The target is the ribonuclease VapC from a Thermoleophilaceae bacterium.

Target sequence: MGPAGMTGYGGPVLLDMSAWARVLLDRVEAGDRARFEEAVRADEILTCEPFLLEALYSARDGGEYGRLEERLGALPGVAGGPSPLPLALDTQAELARSRSVSHRVKPVDLLLAAIAHEHALGILHYDRDYDTISEHTRLRVRSVWIARRGSLA

Starting minibinder sequence: MNKRFIYYARRLYRKAKEAGYKFDESEEEVVKEFYKFLEKKIGKSDAENRYNSYEDKDLFLEFLKEKFK

Every structure here, and every gain, loss or lack of change, is a computed estimate rather than a measurement.

The first variant combines p.Asn52Leu and p.Glu55Asp. The binder's loop residue Asn52 hydrogen-bonds to the backbone of target Leu75, while its Glu55, in helix 4, only grazes target Ala79. Predicted affinity is far lower, and the starting sequence remains the working design. No reliable bound arrangement emerges. Leucine's side chain cannot hydrogen-bond, which may matter, but the two swaps cannot be judged separately.

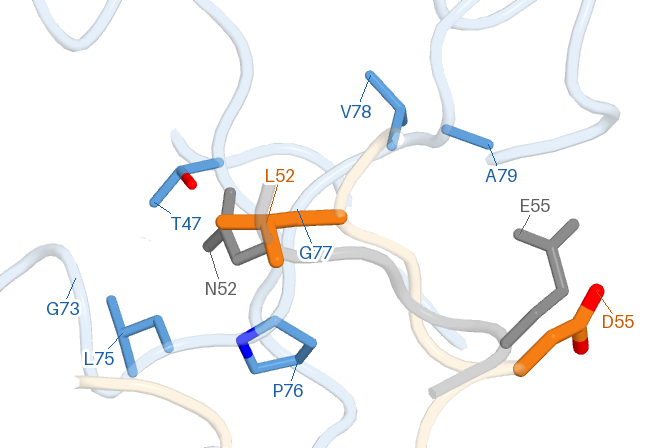
The p.Asn52Leu and p.Glu55Asp variant overlaid on the earlier pose near target Leu75 and Ala79, with old side chains gray, new ones orange and target residues blue. Only one of the repeated predictions is pictured each time, with dashes for its possible hydrogen bonds; some don't hold up in repeat predictions, and the text doesn't count them.

In p.Tyr54Arg, the outgoing helix 4 tyrosine rests against target Pro12, Leu46 and Pro76 and shares a backbone hydrogen bond with Gly77. The swap is predicted to be tolerated, with no real gain, and is not kept. Arginine still lies against Leu46 and forms a salt bridge with target Glu44, while binder Lys57 pairs with target Asp43. These charge pairs plausibly offset the lost contacts.

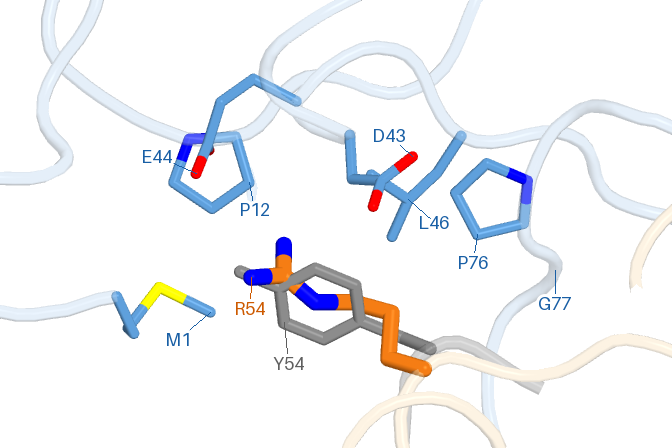
The p.Tyr54Arg swap beside target Pro12, Glu44, Leu46 and Pro76.

Next comes p.Arg4Trp in binder helix 1, where the arginine forms a salt bridge with target Glu49 and leans on Leu52. This is predicted to be strongly advantageous, and the variant becomes the working design. Tryptophan gives up the salt bridge but spreads across target Leu52, Leu56, Glu69 and Gly73. Binder Lys3 and Tyr7 gain contacts with target Glu69, and Lys57 with target Asp43. A broad ring probably suits this surface because it can cover the leucines and lie close over glycine, which has no side chain.

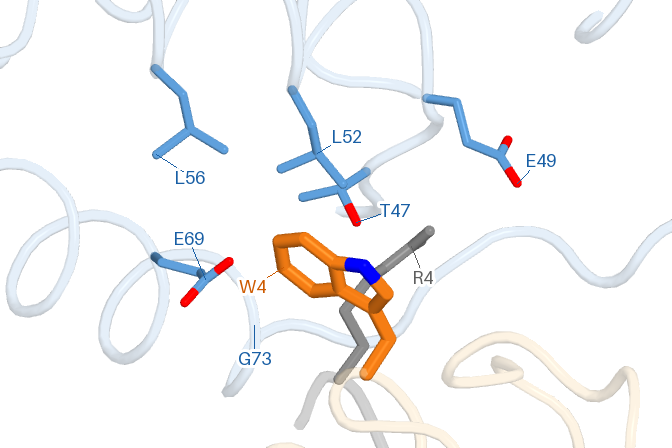
The p.Arg4Trp swap among target Glu49, Leu52, Leu56, Glu69 and Gly73.

One helical turn along, p.Tyr7Phe removes the hydroxyl from a binder tyrosine that hydrogen-bonds to target Glu69 and lies across Glu69, Glu70 and Gly73. Predicted affinity falls steeply, so Tyr7 stays. The variant has no dependable placement on the target. Since the ring is preserved, the likely cost is the hydroxyl's bond to Glu69.

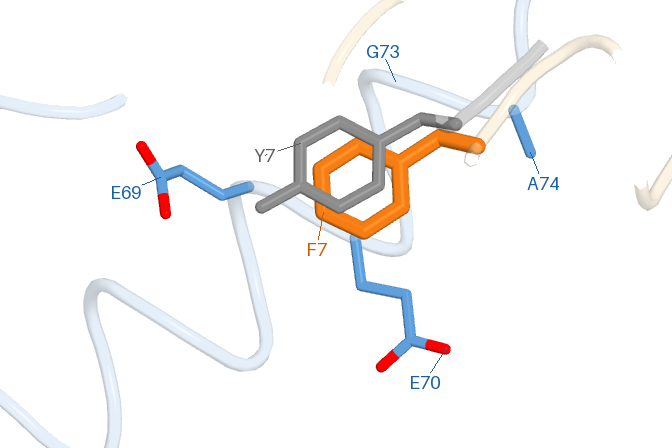
The p.Tyr7Phe swap facing target Glu69, Glu70 and Gly73.

Another variant pairs p.Tyr7Ser with p.Lys57Met, replacing the binder tyrosine bonded to target Glu69 and the helix 4 lysine that touches target Asp43. Together they are predicted to be severely damaging, and both are dropped. How this binder would sit is uncertain. Serine has a hydroxyl but lacks tyrosine's reach and ring, while methionine removes a positive charge beside an acid. Either could contribute.

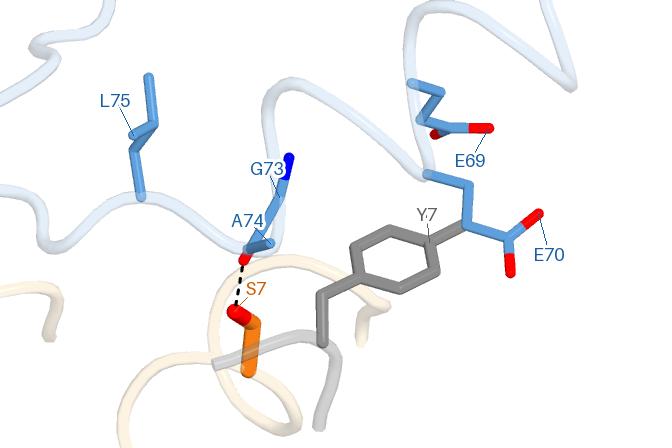
The p.Tyr7Ser swap near target Glu69, Glu70 and Gly73.

The swaps p.Tyr8Trp and p.Ser53Pro also arrive together. In binder helix 1, Tyr8 hydrogen-bonds to target Asp43, nestles against Asp43, Leu75 and Pro76, and makes a backbone bond with Gly73. Binder Ser53, in helix 4, just brushes target Gly77. Predicted affinity is much lower, and the working design stands. No convincing complex is modelled. Tryptophan adds bulk, and proline restricts the backbone and removes its amide hydrogen, but this variant alone cannot say which matters.

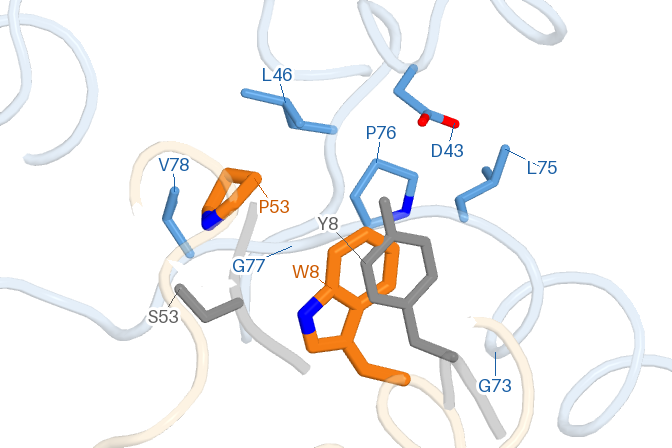
The p.Tyr8Trp and p.Ser53Pro swaps near target Asp43, Leu75, Pro76 and Gly77.

With p.Tyr7His, a smaller, polar ring replaces the binder tyrosine that spans target Glu69, Glu70 and Gly73. The swap is predicted to be damaging and is set aside. Histidine still meets Glu70 and Gly73 but loses Glu69 altogether. Binder Tyr8 and Lys57 also stop packing against target Asp43, although binder Asn52 gains a hydrogen bond to target Thr47. Histidine seems able to supply some of tyrosine's surface while being too short to reach Glu69.

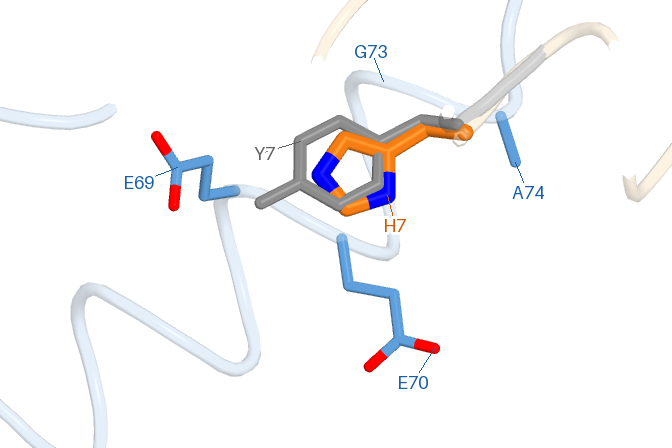
The p.Tyr7His swap alongside target Glu69, Glu70 and Gly73.

The next variant carries p.Tyr51Thr and p.Ser53Ala. Both binder residues make only glancing contact, the loop's Tyr51 with target Glu49 and Leu52, and Ser53 with target Gly77. Predicted affinity drops sharply, and neither swap is retained. The binder finds no well-defined position, and such faint starting contacts do not explain so large a loss.

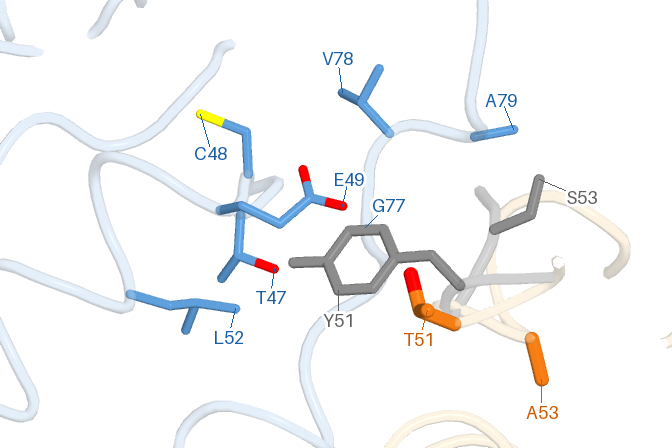
The p.Tyr51Thr and p.Ser53Ala variant overlaid on the earlier pose near target Glu49, Leu52 and Gly77.

In p.Tyr7Asn, a short amide takes the place of the binder ring that covers target Glu69, Glu70 and Gly73 and hydrogen-bonds to Glu69. This is predicted to be highly damaging, so the tyrosine remains. No trustworthy contacts can be read from the model. Taken with phenylalanine and histidine, asparagine suggests that this position needs both a ring and a hydrogen-bond donor held far from the backbone.

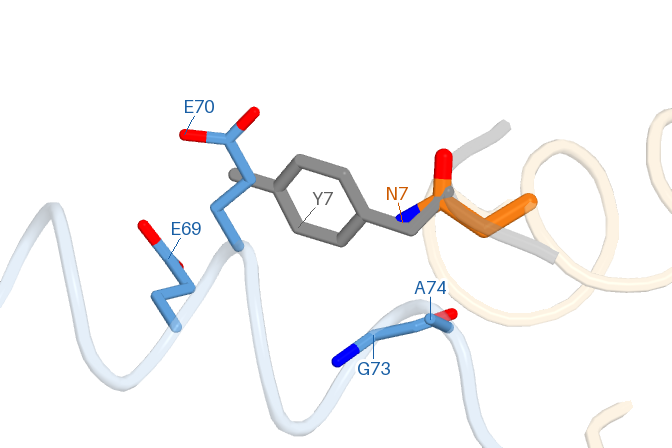
The p.Tyr7Asn swap next to target Glu69, Glu70 and Gly73.

The swap p.Tyr8Ile changes the binder tyrosine that contacts target Asp43, Gly73, Leu75 and Pro76. Predicted affinity is far lower, and Tyr8 is kept. The bound geometry is left unresolved. Isoleucine is hydrophobic, but it is shorter and branches close to the backbone, so it probably cannot reproduce the flat face that tyrosine offers Leu75 and Pro76.

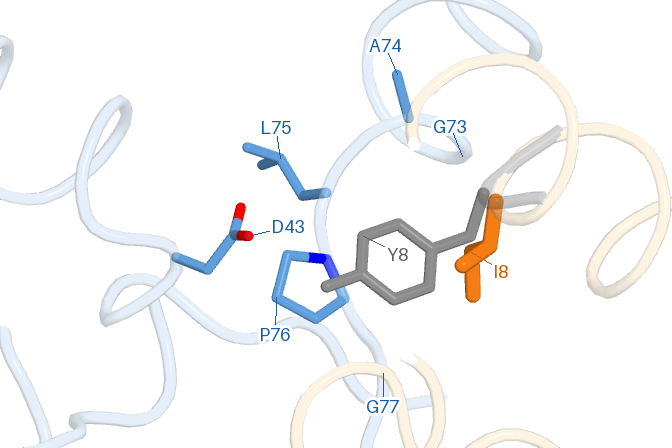
The p.Tyr8Ile variant overlaid on the earlier pose near target Asp43, Leu75 and Pro76.

Now p.Tyr8Trp appears alone, replacing the same binder tyrosine with its packing and its hydrogen bond to target Asp43. It is predicted to be tolerated, with about the same affinity, and the working design is unchanged. Tryptophan preserves the packing and the backbone bond to target Gly73, though not the hydrogen bond to Asp43. Binder Lys57 gains a salt bridge to Asp43, while Tyr7 loses its bond to target Glu69 and Arg11 its packing on target Ala74.

An aromatic face therefore seems more important than a hydroxyl at position 8. The earlier loss with p.Ser53Pro now points to the proline, or to the combination. Notice too that losing Tyr7's bond is harmless here, so that bond may not fully explain the position 7 results.

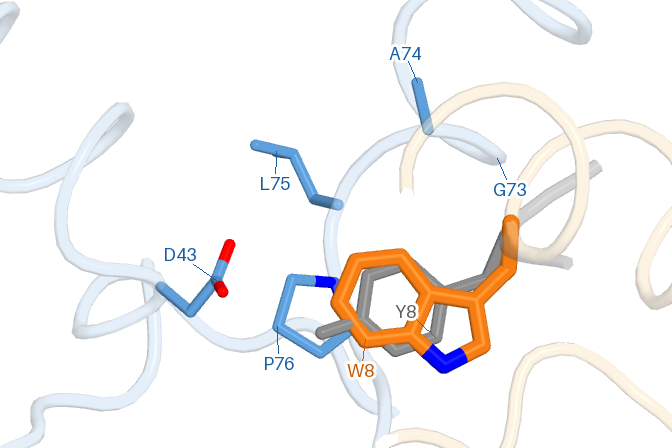
The p.Tyr8Trp swap against target Asp43, Gly73, Leu75 and Pro76.

With p.Ser53Thr, a methyl group is added to the binder serine that skims target Gly77. Predicted affinity is higher, and this becomes the working design. Thr53 hydrogen-bonds to the backbone of Gly77 through both its own backbone and its side chain. Binder Asn52 gives up its bonds to target Leu75 and Gly77, while Tyr51 gains contact with target Ala79 and Lys57 forms a salt bridge with target Asp43. Threonine's branched side chain may hold the hydroxyl in place and help settle this stretch against the target loop.

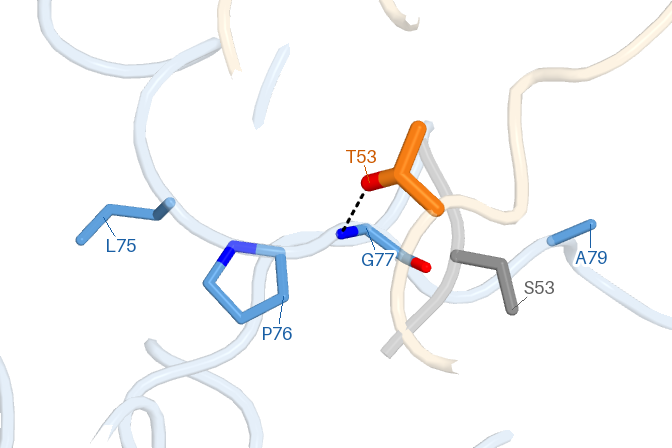
The p.Ser53Thr swap beside target Pro76, Gly77 and Ala79.

The swap p.Tyr7Phe returns in this new background, where binder Tyr7 still hydrogen-bonds to target Glu69 and covers Glu70 and Gly73. Once again it is predicted to be severely damaging and is discarded. No credible binding arrangement results. Seeing this in two backgrounds strengthens the inference that the hydroxyl matters on this acidic patch.

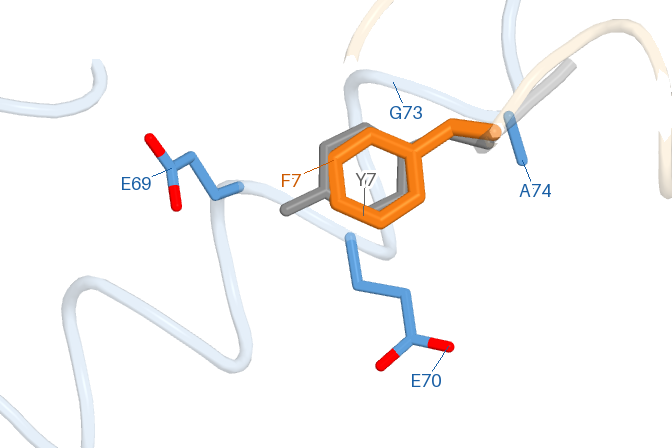
The p.Tyr7Phe swap in the Thr53 background, near target Glu69, Glu70 and Gly73.

A further variant joins p.Tyr51Val to p.Thr53Asn. In the working design, binder Tyr51 now hydrogen-bonds to the side chain and backbone of target Thr47 and is surrounded by Cys48, Glu49, Leu52, Gly77, Val78 and Ala79. Binder Thr53 holds the backbone of target Gly77. Predicted affinity is much lower, so both original residues stay. The complex cannot be modelled with confidence. Valine probably leaves much of the tyrosine's niche empty, and asparagine may disturb the bonds to Gly77, but their shares are unknown.

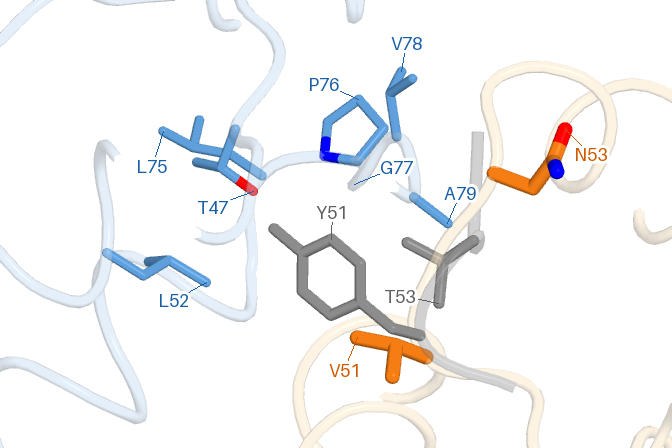
The p.Tyr51Val and p.Thr53Asn variant overlaid on the earlier pose near target Thr47, Leu52, Gly77 and Val78.

Near the start of binder helix 1, p.Lys3Thr replaces a lysine that lies along target Glu69 and forms a salt bridge with it. A large drop in affinity is predicted, and the swap is not carried forward. Threonine scarcely reaches Glu69. Binder Arg10 also loses its salt bridge to target Glu70 and Tyr51 its contact with target Cys48, although Trp4 gains packing against target Leu56. A long, positive side chain likely helps hold the helix against these glutamates.

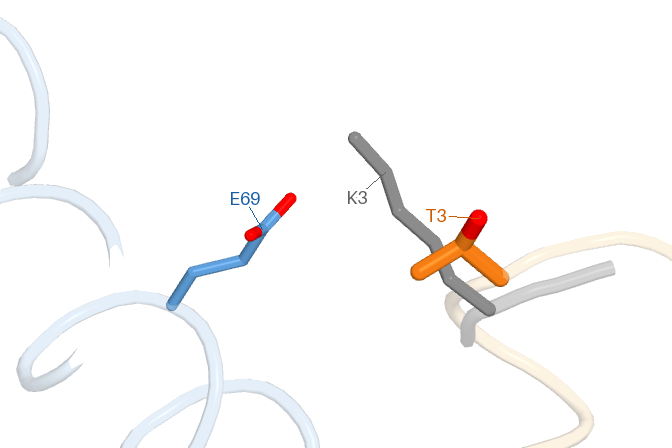
The p.Lys3Thr swap opposite target Glu69.

The pair p.Lys3Arg and p.Asn52Ser alters that same binder lysine, paired with target Glu69, and the loop asparagine, which now rests on target Ala79. The combination is predicted to be advantageous, and both swaps enter the working design. Arg3 keeps the packing and salt bridge with Glu69, Ser52 still touches Ala79, and binder Tyr51 adds packing against target Thr47. Arginine fits the apparent need for length and charge, and serine may give the loop room, but the contacts change too little to credit either one.

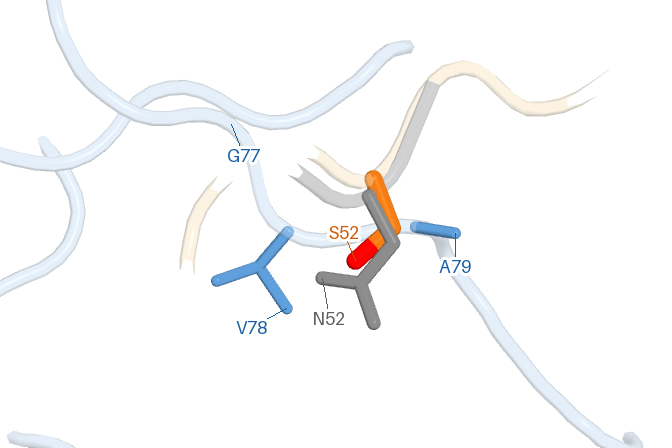
The p.Asn52Ser swap near target Gly77, Val78 and Ala79.

In p.Tyr54Phe, the hydroxyl comes off a binder tyrosine that lies against target Leu46, Pro76 and Val78 and bonds through its backbone to Gly77. Predicted affinity is far lower, and the working design keeps Tyr54. The variant yields no reliable complex. The contacts do not explain this, since the hydroxyl has no identified bonding partner on the target. A polar tip may matter, which would fit arginine being tolerated, though that was in a different background.

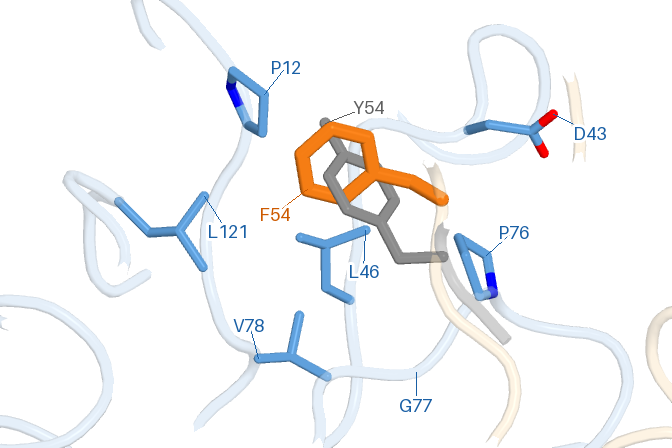
The p.Tyr54Phe swap among target Leu46, Pro76, Gly77 and Val78.

The best design overall carries p.Lys3Arg, p.Arg4Trp, p.Asn52Ser and p.Ser53Thr. Its interface is modelled with confidence, and its predicted affinity is far higher than that of the starting binder.

Final sequence: MNRWFIYYARRLYRKAKEAGYKFDESEEEVVKEFYKFLEKKIGKSDAENRYSTYEDKDLFLEFLKEKFK

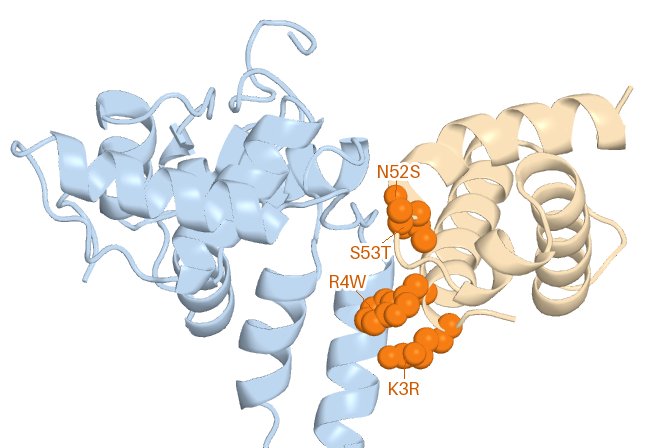
The whole final complex, with the target pale blue, the binder pale orange and the side chains that differ from the start shown as orange spheres.

For this target, the predictions favor a binder whose helix 1 presents aromatic rings flanked by positive charges. They favor tryptophan at position 4, over target Leu52 and Gly73, tyrosine specifically at 7, reaching target Glu69, and tyrosine or tryptophan at 8, against target Leu75 and Pro76. Position 3 does best with a long, positive side chain for Glu69. Binder Arg10 pairs with target Glu70, and binder Arg11, Lys15 and Lys57 with target Asp43, although none of these was swapped on its own.

Along the target loop from Pro76 to Ala79, the predictions favor binder Tyr51 extending toward target Thr47, threonine at 53 bonding to the backbone of Gly77, and tyrosine at 54, with a small, polar serine fitting at 52. They argue against shortening the side chains at 3, 7 or 8 and against putting phenylalanine at 7 or 54. Small residues at 51, leucine at 52 and proline at 53 also look risky, though each was seen only alongside another swap.